Q: The starting design is a minibinder against a bacterial phosphotyrosine protein phosphatase I domain-containing protein.

Target: MPSVLFVCSANICRSPMAMAIFQSQVEQEPEIWLVESAGTWAPEGAPASVRSQMLLAERGLDLSNHRSRRVSREIIGSFDLVLTMEDGHKEALQIEFPDLAERIYLLSEMVGLKYNIADPMVGSDEDFRLTEHAITQILKDGYETIVQLASVNLSSAIE

Starting binder: SPKRLRRIYWMKITLRMYRRMAKGAEDLGSLSDEQAALLDFYRFQIKELEERIAILEEEERRDNQ

Predicted complex (target, then binder):
Amino acid sequence: MPSVLFVCSANICRSPMAMAIFQSQVEQEPEIWLVESAGTWAPEGAPASVRSQMLLAERGLDLSNHRSRRVSREIIGSFDLVLTMEDGHKEALQIEFPDLAERIYLLSEMVGLKYNIADPMVGSDEDFRLTEHAITQILKDGYETIVQLASVNLSSAIE
Amino acid sequence: SPKRLRRIYWMKITLRMYRRMAKGAEDLGSLSDEQAALLDFYRFQIKELEERIAILEEEERRDNQ
């Protein structure tokens, strides 16, 4: 069972959104995925941002049960692939968990690019929509790469 | 200690990212109630990171004396 962890700072706006979008996307695929999210420095148990919840509800996606959590060795070690919203998240995780560095990527690398998905907290509802759209497009266009990278680490776990 | 130094460094990266997010909200000058709550939350994380980094840096200094 392939697995992916989405990571941002607080696990409130971006990474819960990416988690819900990818979970919905892979329901159309034959593989059964484990899909979760966390933050590099997140509180425990906080709900997703109201604007993230409302935006995803328009798509029929339910984030109301999301509770924030902080990345730990135990959490990150449980996933085949780790996808971060920003370069700083990737750098921070690779420094803290150097033995897991090869499973940690910037989200936009799934489409062969290197750009950040910025925190929309201070932006308008349109900035949240642009963020949601960008995540959706990367996860669609990069799906084959995501499967390939998760499968490499899945083979290692079987030993 | 190499493990403590790695922990200090990633916390500093994380702190810089939180400071950027908080500064973005502060620069707006006028916030909705929800934006204000998120800014307070980000400020709380900044304070926690600053305190934890200071503790770890002091421990590292003592161990090297």

How does it sit?

A: Its first helix runs from the target's Ile95 and Glu96 toward Met121 and Val122, and its second runs back, with both touching target Trp41. All structures and effects here are computed predictions of the interface, not measurements.

Q: What do the replacements W10F and L38A do?

A: Their predicted effect is negative. Binder Trp10 originally lies against target Trp41 and hydrogen-bonds to Glu96, while binder Leu38 touches target Ile12 and Met121. The variant cannot be placed reliably, so its contacts are unknown.

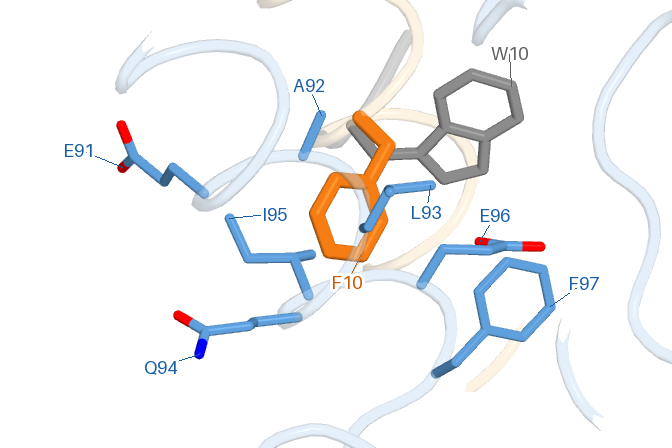
W10F overlaid on the earlier pose near target Ala92 and Glu96, with the old side chain gray, the new orange and target residues blue. Each close-up shows one of several predicted models, with close polar atoms joined by dashes; only those that persist from model to model count as bonds in the text.

Q: And Y9E?

A: It is expected to help greatly, and this variant becomes the parent sequence, the baseline for further replacements. Both tyrosine and glutamate touch target Ile95, so the contacts do not explain the gain.

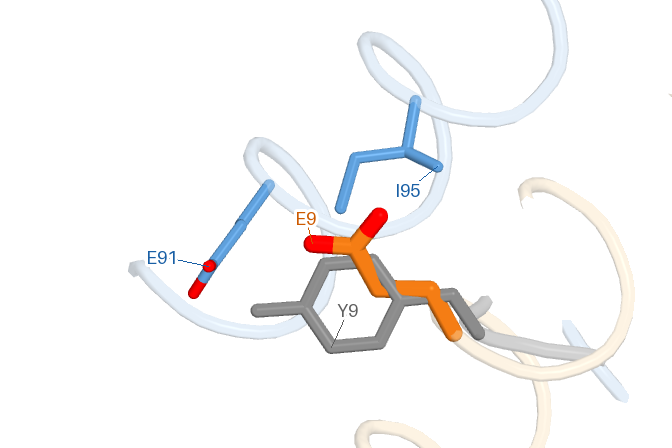
Y9E beside target Glu91 and Ile95.

Q: What about G24W with E48I?

A: The pair is computed to be strongly unfavorable. Binder Trp24 reaches target Val122 and Gly123, where glycine only grazed Val122, but binder Ile48 nearly loses the glutamate's contact with target Trp41. Hydrogen bonds to the backbone of target Val50 and Met121 also disappear.

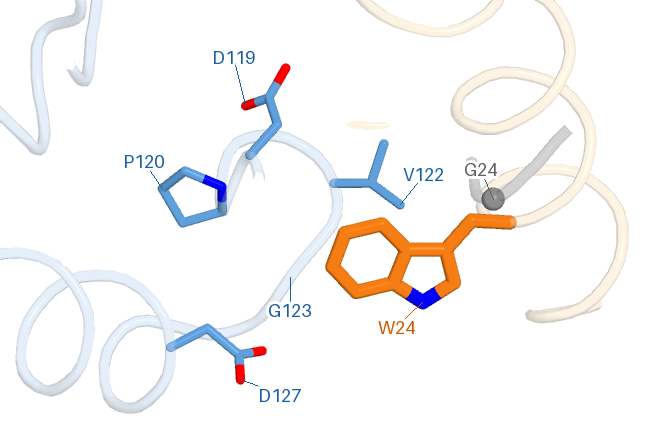
G24W near target Val122 and Gly123.

Q: How do W10F and A25L fare?

A: Their predicted effect is strongly positive, and both enter the parent sequence. Binder Phe10 keeps an aromatic ring against target Trp41, Ala92 and Glu96, while Leu25 touches target Val122 where alanine touched Met121. The larger aliphatic side chain may suit that hydrophobic loop, though neither replacement can be credited alone.

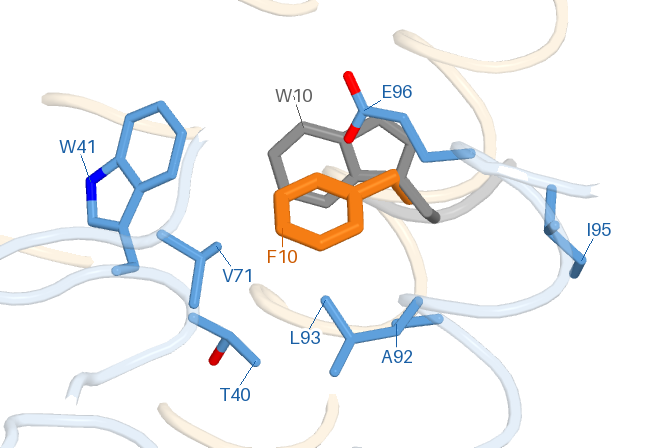
W10F among target Thr40, Trp41, Ala92 and Glu96.

Q: What happens with R7Y and R52K?

A: They are expected to hurt badly. Binder Arg7 gives up its salt bridge to target Glu96, and Arg52 its contact with target Trp41. The binder sits differently, with Tyr7 against target Val111, Leu113, Ile138 and Asp141, and Lys52 hydrogen-bonded to the backbone of target Lys114.

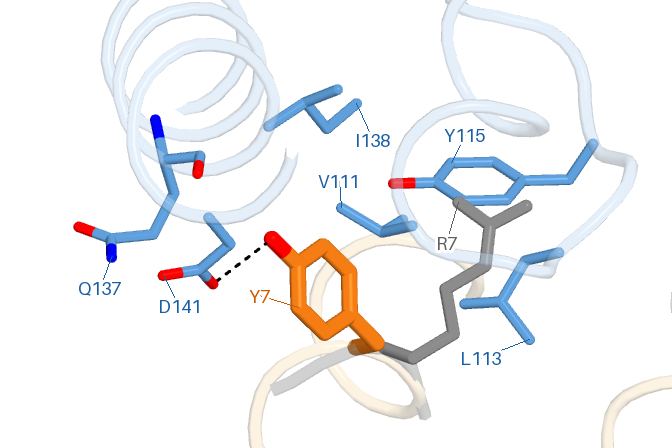
R7Y near target Val111, Leu113 and Asp141, with the old binder overlaid on the new pose.

Q: And I13M with L49I?

A: The predicted effect is strongly negative, with no dependable placement. In the parent sequence, Ile13 rests on target Gly88, Glu91 and Ala92, and Leu49 on target Trp41. Both replacements remain hydrophobic, so shape may matter.

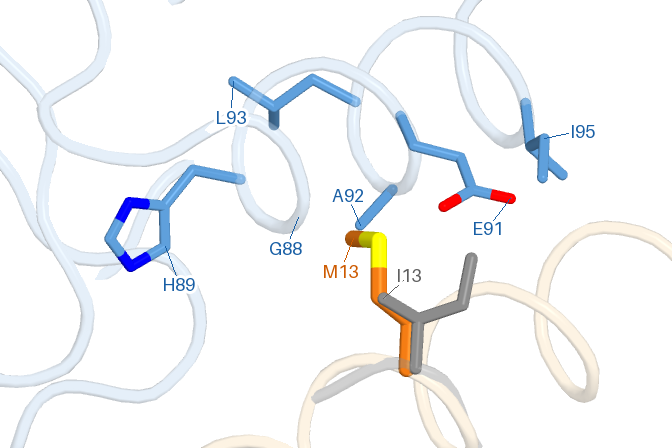
I13M overlaid on the earlier pose near target Gly88, Glu91 and Ala92.

Q: What about M17T and Q35Y?

A: They are computed to be very unfavorable, leaving the pose uncertain. Threonine may be too short to cover target Glu86, Gly88 and His89 as binder Met17 does, and tyrosine may not reproduce binder Gln35's hydrogen bond to the backbone of target Met121.

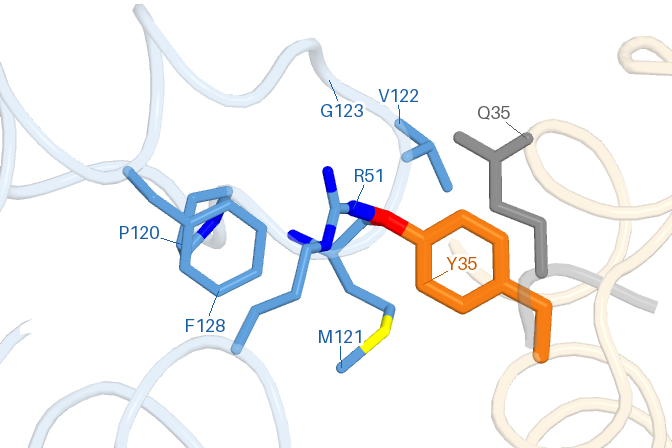
Q35Y near target Met121, Val122 and Gly123.

Q: What do F10W and Q35L do?

A: They are expected to hurt greatly, and no reliable pose emerges. Tryptophan adds bulk where binder Phe10 meets target Thr40 and Trp41, although the starting design accommodates it. Leucine's side chain cannot make glutamine's hydrogen bond to target Met121.

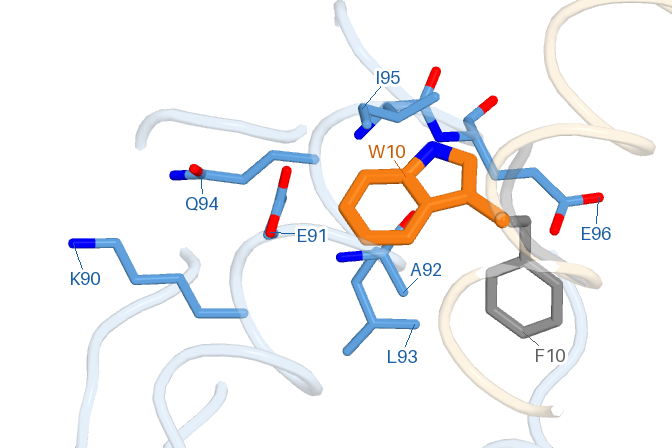
F10W overlaid on the earlier pose near target Ala92, Ile95 and Glu96.

Q: How about I13V with Y18N?

A: The predicted effect is strongly negative. Binder Val13 keeps isoleucine's contacts, but Asn18 only brushes target Trp41, whereas tyrosine lay against Ser9 and Trp41 and hydrogen-bonded to the latter's backbone. Binder Tyr42 also loses its hydrogen bond to target Asp119. Losing tyrosine's reach at position 18 seems the likelier cause, though it is not isolated.

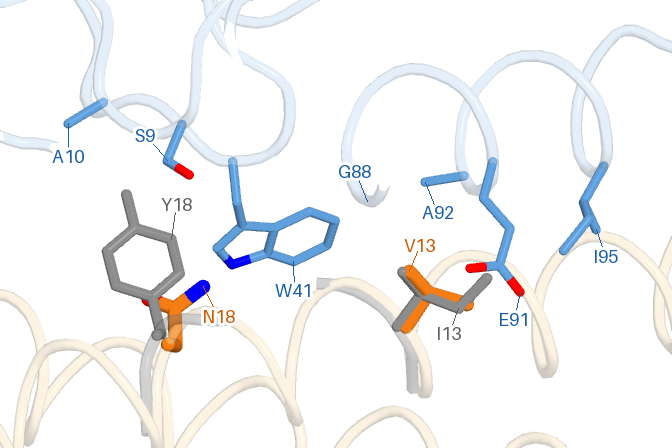
I13V and Y18N with target Ser9, Trp41, Gly88 and Ala92.

Q: And F10M alone?

A: It is computed to be highly unfavorable, with no trustworthy placement. Binder Phe10 sits among target Thr40, Trp41, Ala92 and Glu96, and a flexible methionine probably fills that space less well than a flat ring.

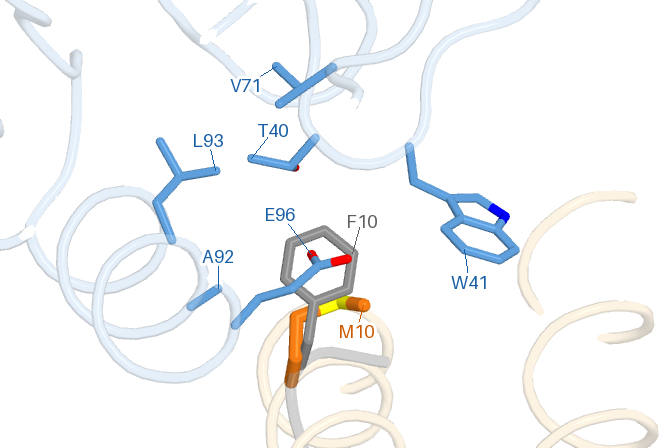
F10M among target Thr40, Trp41, Ala92 and Glu96.

Q: What comes of R6W and R52I?

A: They are expected to hurt severely. Binder Arg6 lies along target Ile95 and Pro98, and binder Arg52 along target Trp41. Isoleucine removes a positive charge near target Arg70, which might ease repulsion, but the pose is too uncertain to interpret.

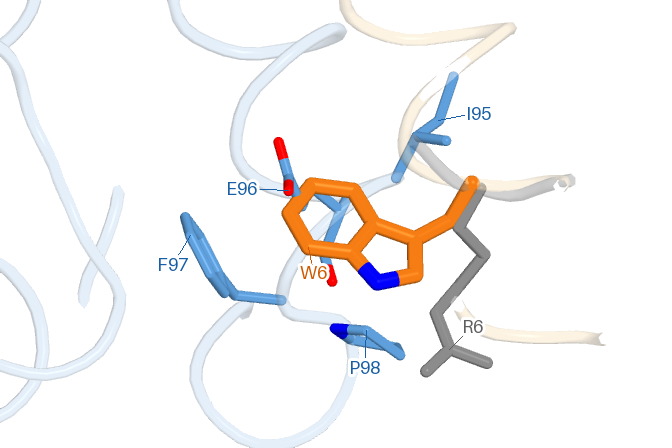
R6W overlaid on the earlier pose near target Ile95 and Pro98.

Q: And E48R with R52L?

A: Their predicted effect is strongly negative, and the placement is again unresolved. Binder Glu48 hydrogen-bonds to target Trp41 and forms a salt bridge with Arg70. Reversing its charge plausibly turns attraction into repulsion, though losing binder Arg52 may contribute.

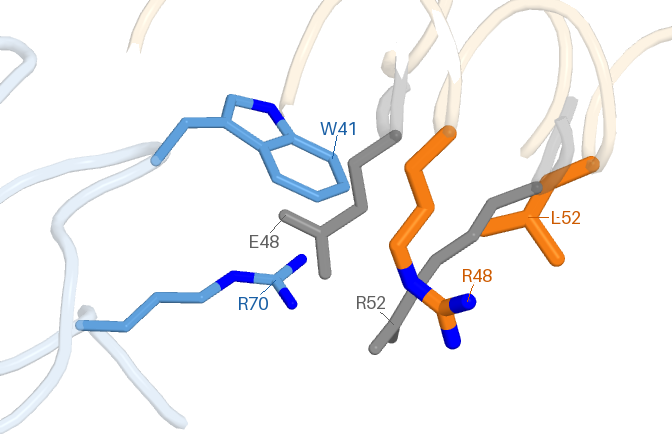
E48R and R52L beside target Trp41 and Arg70.

Q: How do M17L and L49I compare?

A: They are computed to be unfavorable. Binder Leu17 still touches target Gly88 and His89 but lacks methionine's contact with Glu86, while binder Ile49 stays on target Trp41. Either leucine's shorter reach or isoleucine's different branching could be responsible.

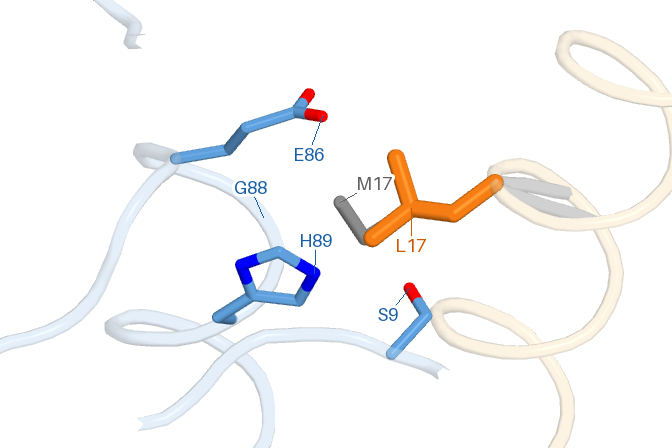
M17L near target Glu86, Gly88 and His89.

Q: What about L38A with Q45L?

A: The pair is expected to help, and both join the parent sequence. Binder Ala38 keeps the contact with target Met121, and Leu45 the one with target Trp41, whose ring may prefer a nonpolar neighbor. Binder Tyr18 gains hydrogen bonds to the backbone of target Ser9 and Ala10, and binder Leu25 now reaches target Met121, suggesting a small resettling.

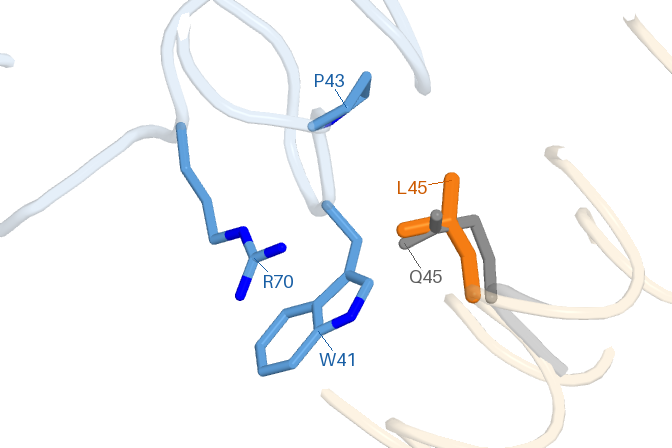
Q45L beside target Trp41, Pro43 and Arg70.

Q: What does Q35F do?

A: Its predicted effect is negative. Binder Gln35 hydrogen-bonds to the backbone of target Met121 and Gly123, whereas phenylalanine simply leans on Val122. Binder Arg20's salt bridge to target Glu86 also goes. The nonpolar contact apparently fails to repay these losses.

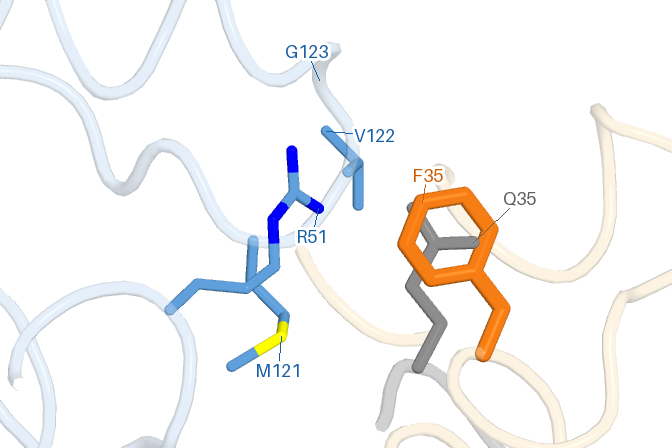
Q35F beside target Met121, Val122 and Gly123.

Q: And L25K with L49V?

A: They are computed to be very unfavorable, without a credible pose. Lysine puts a charge where binder Leu25 meets the hydrophobic target Met121 and Val122, and valine shortens a side chain touching target Trp41. Either could disrupt the fit.

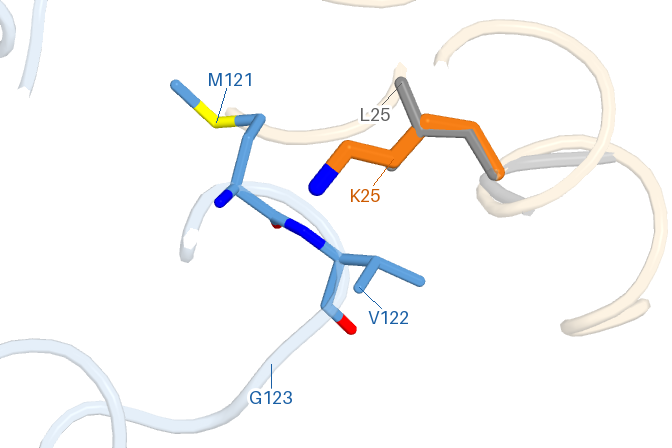
L25K overlaid on the earlier pose near target Met121 and Val122.

Q: What about F41V and E48D?

A: The predicted effect is roughly neutral, and the parent sequence stays. Binder Val41 keeps target Pro43 but loses Ala46. Binder Asp48 retains the hydrogen bond to target Trp41, but not the packing there or the salt bridge to Arg70, suggesting these are dispensable here.

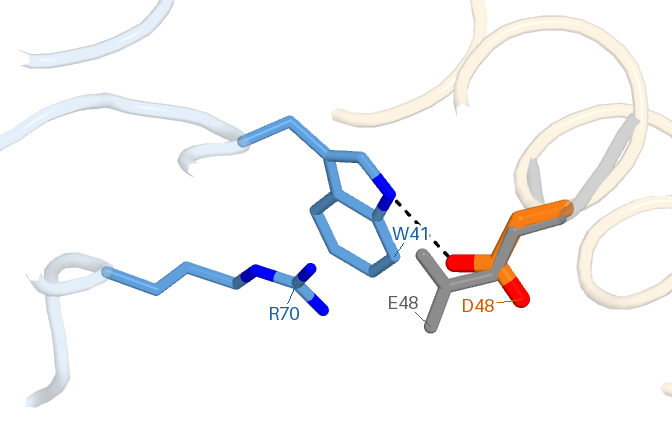
E48D beside target Trp41 and Arg70.

Q: Which design ranks highest overall?

A: The one carrying Y9E, W10F, A25L, L38A and Q45L. It is computed to be far more favorable than the start, with a confidently predicted interface.

Final binder: SPKRLRRIEFMKITLRMYRRMAKGLEDLGSLSDEQAAALDFYRFLIKELEERIAILEEEERRDNQ

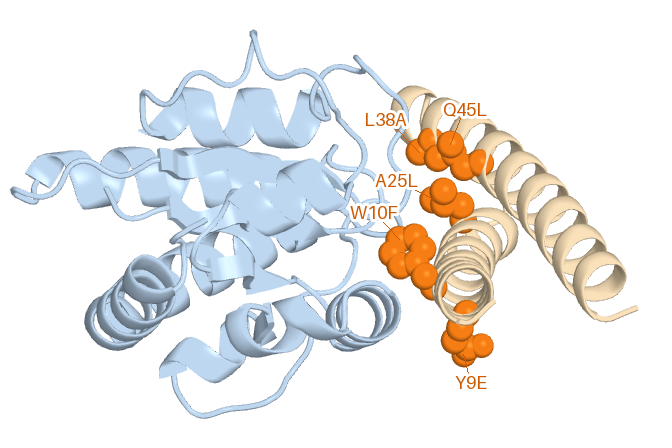
The final complex, with the target pale blue, the binder pale orange and side chains differing from the start as orange spheres.

Q: What does this target want from a binder?

A: The predictions favor surrounding target Trp41 with aromatic and aliphatic side chains: binder Phe10, Leu45, Leu49 and Tyr18, which also hydrogen-bonds to the target backbone. They favor binder Ile13 and Met17 against the target helix around Gly88, and, at the target's Met121 loop, hydrophobic Leu25, small Ala38 and hydrogen-bonding Gln35 from the binder.

Among charged binder residues, the favored design has Arg7 facing target Glu96, Arg20 facing target Glu86, an acid at 48 and glutamate at 9. The predictions argue against methionine at binder position 10 and phenylalanine at 35. Less certainly, since those replacements come in pairs, they discourage shortening 17 or 18, placing positive charge at 25 or 48, and replacing binder Arg52.